Mutating a minibinder against a Streptomyces serine/threonine protein kinase

The starting design was a 72-residue minibinder whose three helices and a connecting loop sat against a surface made mostly of strands. Its target was a Streptomyces serine/threonine protein kinase, possibly just one domain of it. All structures and binding outcomes here were predicted computationally, not measured.

Target sequence: MAKGDVPSAFLGSWSTTISNASGNNTRSLVIKQGRIGDDVLILVADGPTASGSYHCVFTAPLDAVSSDGGRLKLGPSTVTSGVPMSSCAPGSTSTLTLEGDDALRRVNSEDGEGLTYTR

Starting binder: NEEEEDFEYLKKKYSLKELRKMLRQSKSAYKDFIDMAKNGKGTKMSRKTILQMAKDTKKNIRIVENVIDDME

Structure prediction before any mutation:
Amino acid sequence: MAKGDVPSAFLGSWSTTISNASGNNTRSLVIKQGRIGDDVLILVADGPTASGSYHCVFTAPLDAVSSDGGRLKLGPSTVTSGVPMSSCAPGSTSTLTLEGDDALRRVNSEDGEGLTYTR
Amino acid sequence: NEEEEDFEYLKKKYSLKELRKMLRQSKSAYKDFIDMAKNGKGTKMSRKTILQMAKDTKKNIRIVENVIDDME
């Protein structure tokens, strides 16, 4: 694929950590090149539970790219693997917004909850 | 066991239509992970990590197929 719809500044690996009552949780995003309709987001989530740990992998398709190239709209995510699956509920549509060169804000469109990832 | 728990969870949580969509998307994801492992482009994730993700996805495909078969 020589061309795609994802602006190059989004491409690559991004991560963050979240501290909650169970401990430290990690979130990793990989954004790959693709066109509208292709799965361009891979989200890997890991963390502790009360009885052990969870590991989830989600994917989401590209729905739209903003005219200035600074924002992506993603369709609902799909869980592709989960250990256990009960800890891995897929999300609704979301947006990705570049915040400078090294920060990426992902916001769930349904409830407005978001996380900032870095590289 | 963990697969039996996943089977019962999926059967309870999702409709047949949702499971068929999940199956289709998981098969597509599996192919993408295999291609990423072969080509080694576009990510900082190691080849070993990508192959483990593919292996986990293949296991989940099998479980989802079994749930669909049970519900049909």

Helix 1 of the binder gathered around the target's Met85. Helix 2 ran from the target's Thr78 to Thr80 stretch across Val57 and Ile42, the following loop reached target Ser13 and Val30, and helix 3 met target Val44 and Ser81.

Round 1 tried Y9T in helix 1, and the variant was a weaker predicted binder than the start. Tyr9 had rested against the target's Met85 and Ser86, whereas threonine reached only Ser86. The ring probably helped cover the methionine, so the start remained the working design.

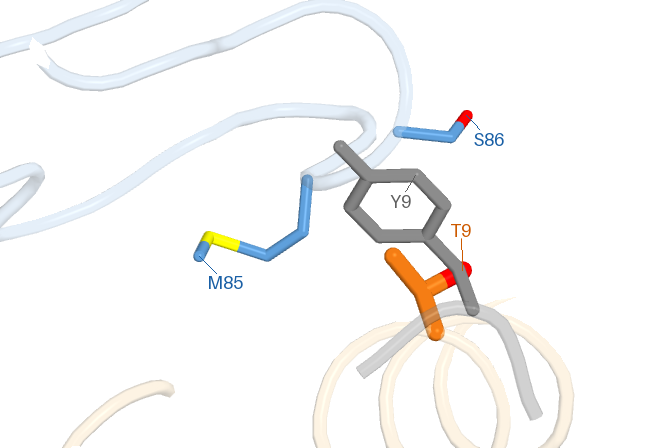
Y9T beside target Met85 and Ser86, with the old side chain gray, the new one orange and target residues blue. Each close-up shows one of several predicted models, with close polar atoms joined by dashes; some don't hold up in repeat predictions, and the text doesn't count them.

In round 2, F33L came out as likely to bind far more loosely. Phe33 in helix 2 had covered the target's Ile42 and Val57, but leucine only grazed Ile42. Being hydrophobic was apparently not enough without the ring's reach.

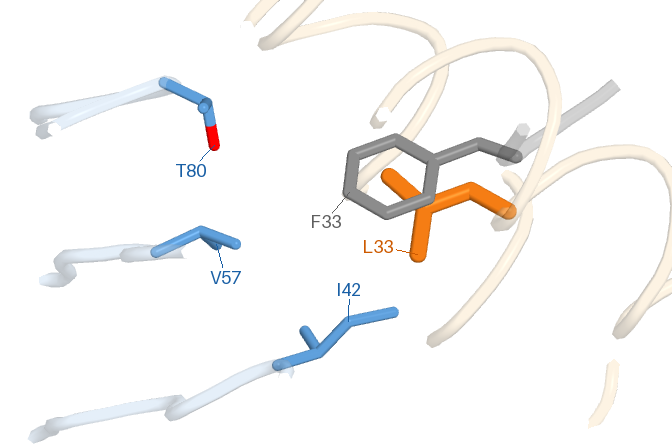
F33L with target Ile42, Val57 and Thr80.

For Y14H in round 3, predicted affinity declined. Tyr14, in the loop after helix 1, had brushed the target's Val79 and Pro90, and histidine made no consistent contact. Even that light nonpolar touch may have been useful.

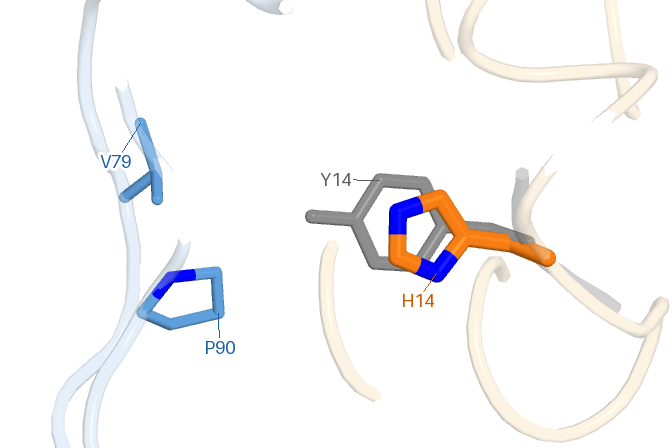
Y14H with target Val79 and Pro90.

With T43I in round 4, affinity was expected to hold steady. This loop position traded a hydrogen bond to the target's Ser13 for contact with target Lys32. Either the exchange was even or neither interaction mattered much, and Thr43 stayed.

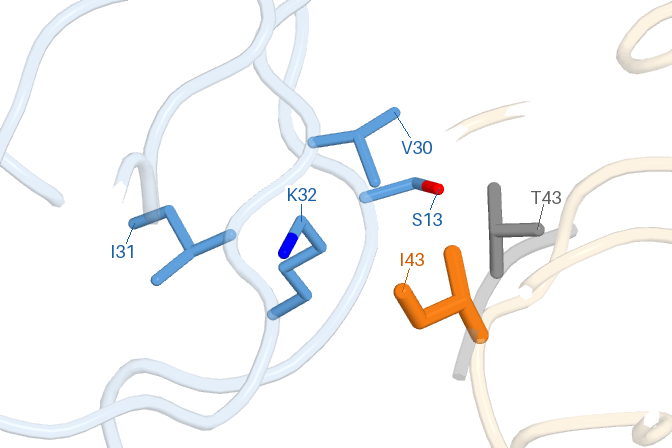
T43I near target Ser13, Val30 and Lys32.

Round 5 brought D6L, whose modelled effect was much weaker binding. Asp6 in helix 1 had lain against the target's Met85 and hydrogen-bonded to its backbone. With leucine, the binder could not be placed reliably. A leucine side chain cannot make that bond, which suggests an anchor had been lost.

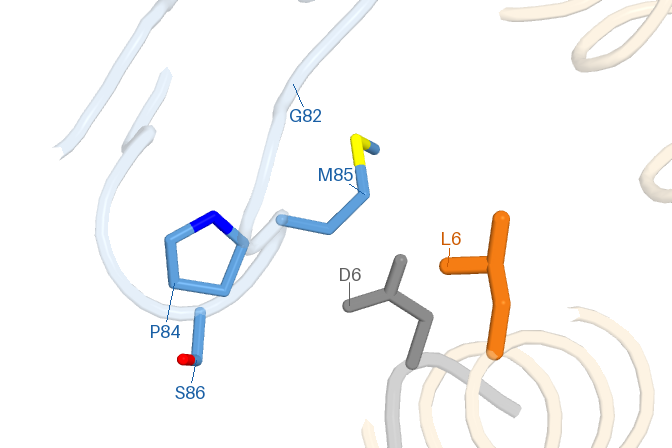
D6L near target Pro84, Met85 and Ser86.

Against the working design, round 6's S26Y was predicted to bind far worse. Ser26 in helix 2 had only skimmed the target's Val79 and Thr80. Tyrosine pressed against both, reached Thr78 and hydrogen-bonded to the Val79 backbone. Those added contacts don't explain the drop, though the ring may have been too bulky for the gap.

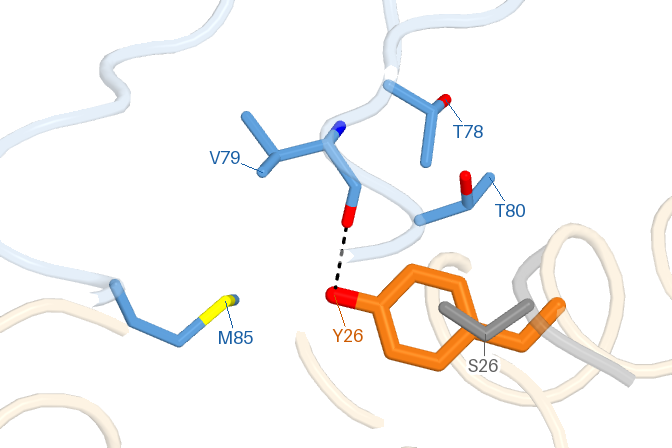
S26Y with target Thr78, Val79 and Thr80.

The T43Q variant of round 7 was no different from the working design in predicted binding. Glutamine kept only a faint contact with the target's Ser13, again suggesting that the threonine's hydrogen bond was dispensable. The mutation was not kept.

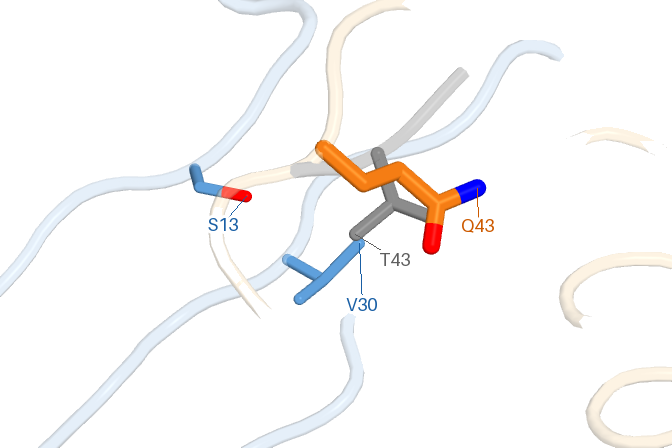
T43Q beside target Ser13 and Val30.

Round 8 tested T57L, and the computed binding was far looser. Thr57 in helix 3 had lightly touched the target's Thr80 and Ser81. Leucine settled against Thr80, while the binder's Met36 shifted from target Ile42 to Val30. The larger side chain may have disturbed how the helices sat.

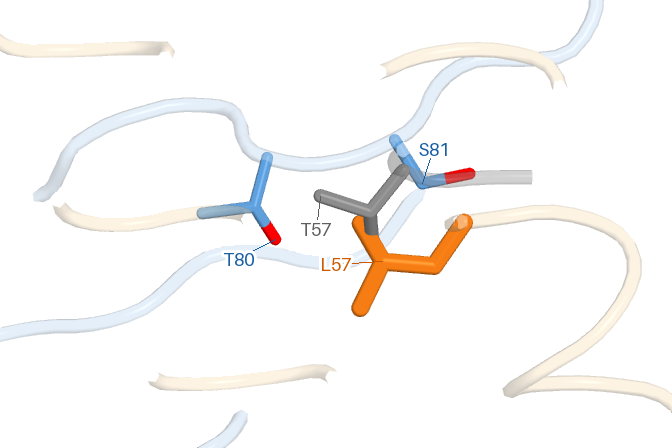
T57L beside target Thr80 and Ser81.

For D6E in round 9, predicted affinity fell. Glutamate retained both the contact with the target's Met85 and the bond to its backbone, so these give no clear reason. Keeping the carboxylate cost less than leucine had, but the extra methylene perhaps made the geometry less comfortable.

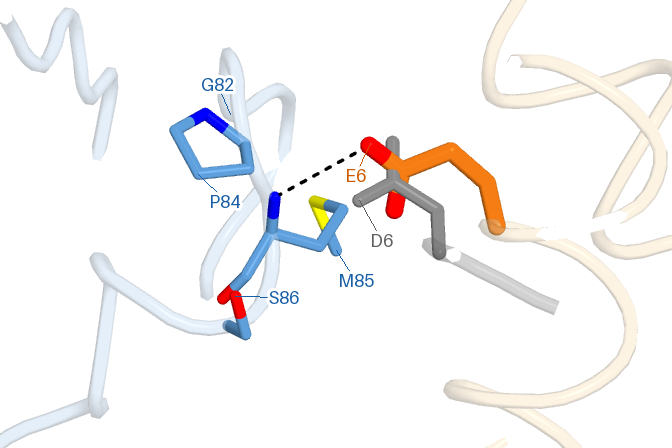
D6E near target Pro84, Met85 and Ser86.

With M45F in round 10, affinity was expected to rise. Met45, in the loop before helix 3, had leaned on the target's Val30, whereas phenylalanine lay against Ser28 and Val44. Elsewhere, the binder's Gln25 gained a hydrogen bond to target Asp39 and its Ser26 gained one to the target's Thr80 backbone, although binder Met36 left target Ile42. A broad, rigid ring may have seated the binder better on the strands. M45F joined the working design.

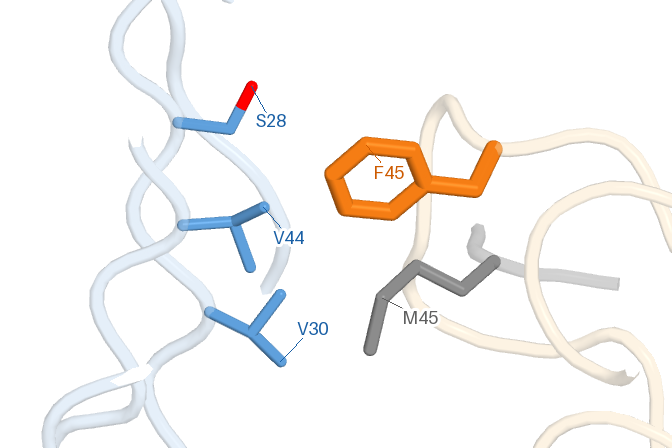
M45F with target Ser28, Val30 and Val44.

Round 11 added T43N, which left modelled binding neither stronger nor weaker. By now Thr43 only brushed the target's Ser13, and asparagine did the same. The position seemed to contribute little, and threonine was retained.

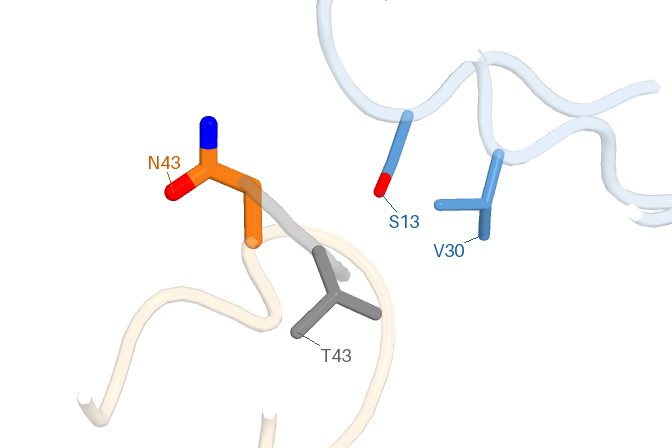
T43N beside target Ser13 and Val30.

In round 12, K44T was predicted to bind worse than the working design. The binder's loop residue Lys44 had touched target Ser13 and Arg119, bonded to Ser13 through its own backbone, and hydrogen-bonded to Ser15 and the Thr118 backbone. Threonine kept only the Ser13 interactions, and the helix 2 bonds gained with M45F also vanished. Either loss could have contributed.

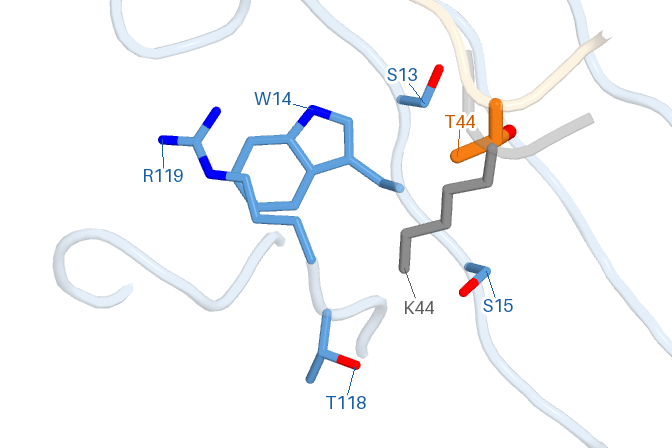
K44T with target Ser13, Ser15, Thr118 and Arg119.

Round 13's K44Q variant was also a weaker predicted binder. Glutamine, though longer than threonine, likewise held only the target's Ser13. The same helix 2 bonds disappeared, as did contact between binder Met53 and target Val44, so the cost may have arisen partly outside the loop.

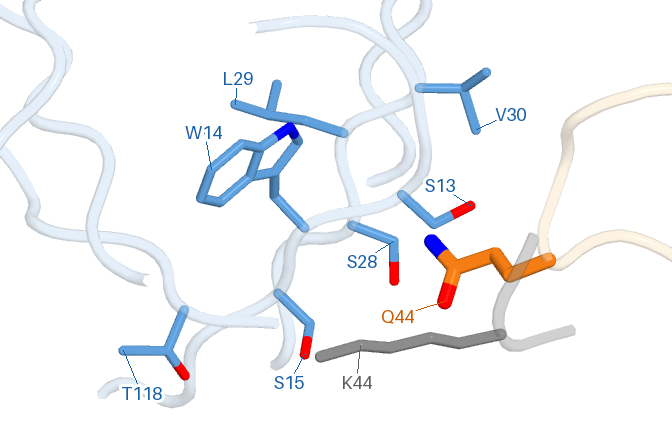
K44Q near target Ser13, Ser15 and Thr118.

Round 14 tried M53L, and the computed binding loosened. Met53 in helix 3 had nestled against the target's Val44 and His55, while leucine just grazed His55 and Val57. Methionine's longer, flexible chain probably reached a surface that the branched leucine could not.

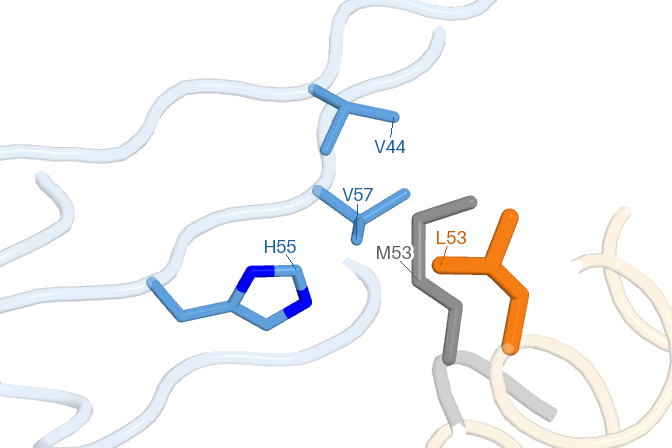
M53L with target Val44, His55 and Val57.

For A29V in round 15, predicted affinity improved. Ala29 in helix 2 had touched the target's Thr80, and valine kept that contact while adding Thr59. The binder's nearby Gln25 also reached Thr59 and hydrogen-bonded to target Thr78. The extra methyl groups plausibly filled a small gap between the threonines. A29V was carried forward alongside M45F.

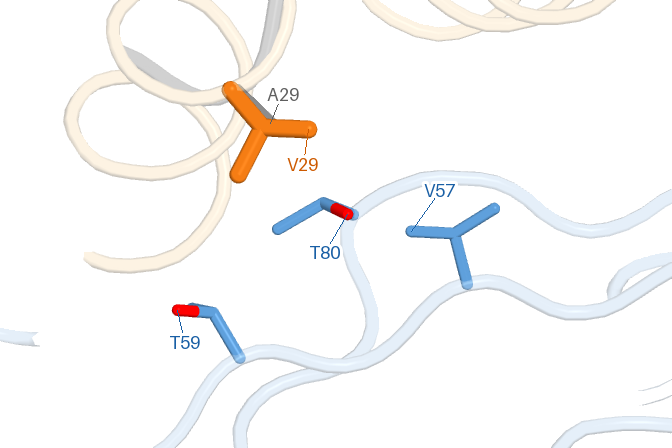
A29V with target Val57, Thr59 and Thr80.

With K44E in round 16, affinity was expected to stay level with the updated working design. Glutamate gave up the target's Thr118 and Arg119, but kept a hydrogen bond to Ser15, added one to Ser28 and bonded to Ser13 through its backbone. A positive charge was apparently unnecessary here, though Lys44 stayed.

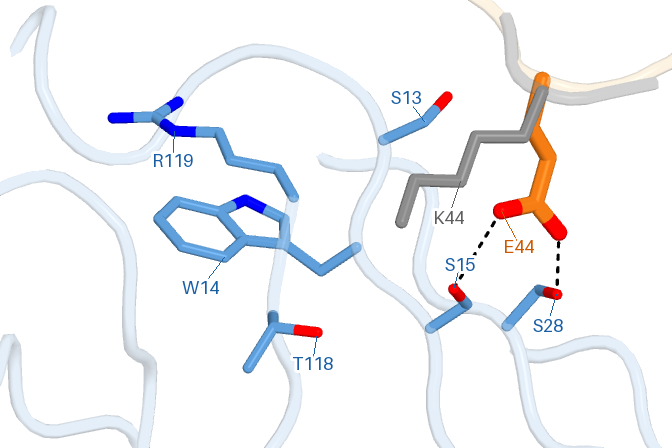
K44E with target Ser13, Ser15, Ser28 and Arg119.

Round 17 introduced D6F, whose predicted effect was much weaker binding. As with leucine, no trustworthy binding arrangement emerged. Hydrophobic bulk seemingly could not replace the aspartate's bond to the target's Met85 backbone.

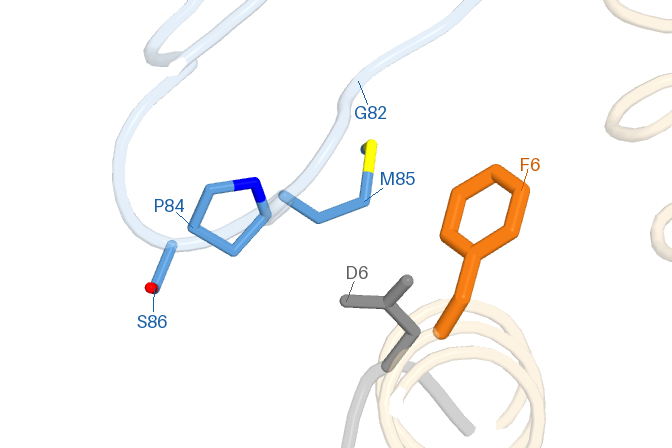
D6F near target Pro84, Met85 and Ser86.

In round 18, K44N was predicted to bind about as well as the working design, and it was not adopted. Asparagine held only the target's Ser13, much as threonine and glutamine had, so local contacts don't explain why it fared differently. Val29 was now present and the bond from binder Ser26 to target Thr80 survived, which may have made the loop more forgiving.

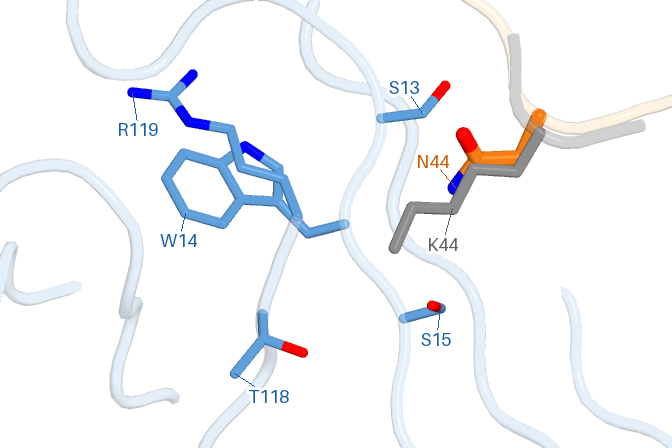
K44N with target Ser13, Ser15, Thr118 and Arg119.

The best design overall carried M45F and A29V. It had a confidently modelled interface and was predicted to bind far better than the start.

Final binder: NEEEEDFEYLKKKYSLKELRKMLRQSKSVYKDFIDMAKNGKGTKFSRKTILQMAKDTKKNIRIVENVIDDME

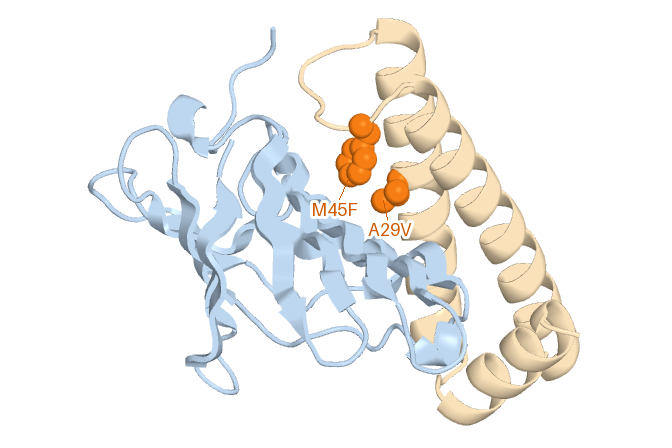
The final complex, with the target pale blue, the binder pale orange and the A29V and M45F side chains as orange spheres.

For this target, the predictions favored a short carboxylate at binder position 6 to bond with the target's Met85 backbone, with the binder's Tyr9 and Leu10 covering that methionine. Over the strands they favored hydrophobic side chains with reach: Phe33 on target Ile42 and Val57, Phe45 on target Ser28 and Val44, and Met53 on target Val44 and His55. A modest branched side chain, Val29, suited the space by target Thr59 and Thr80, and tyrosine was preferred to histidine at position 14.

Binder position 43 tolerated everything tried, while at 44 nothing beat lysine, although glutamate and asparagine matched it once Val29 was present. The predictions argued most strongly against hydrophobic replacements for the binder's Asp6, shrinking its Phe33 to leucine, and putting bulky side chains at 26 or 57, where small polar residues faced the target's Thr80.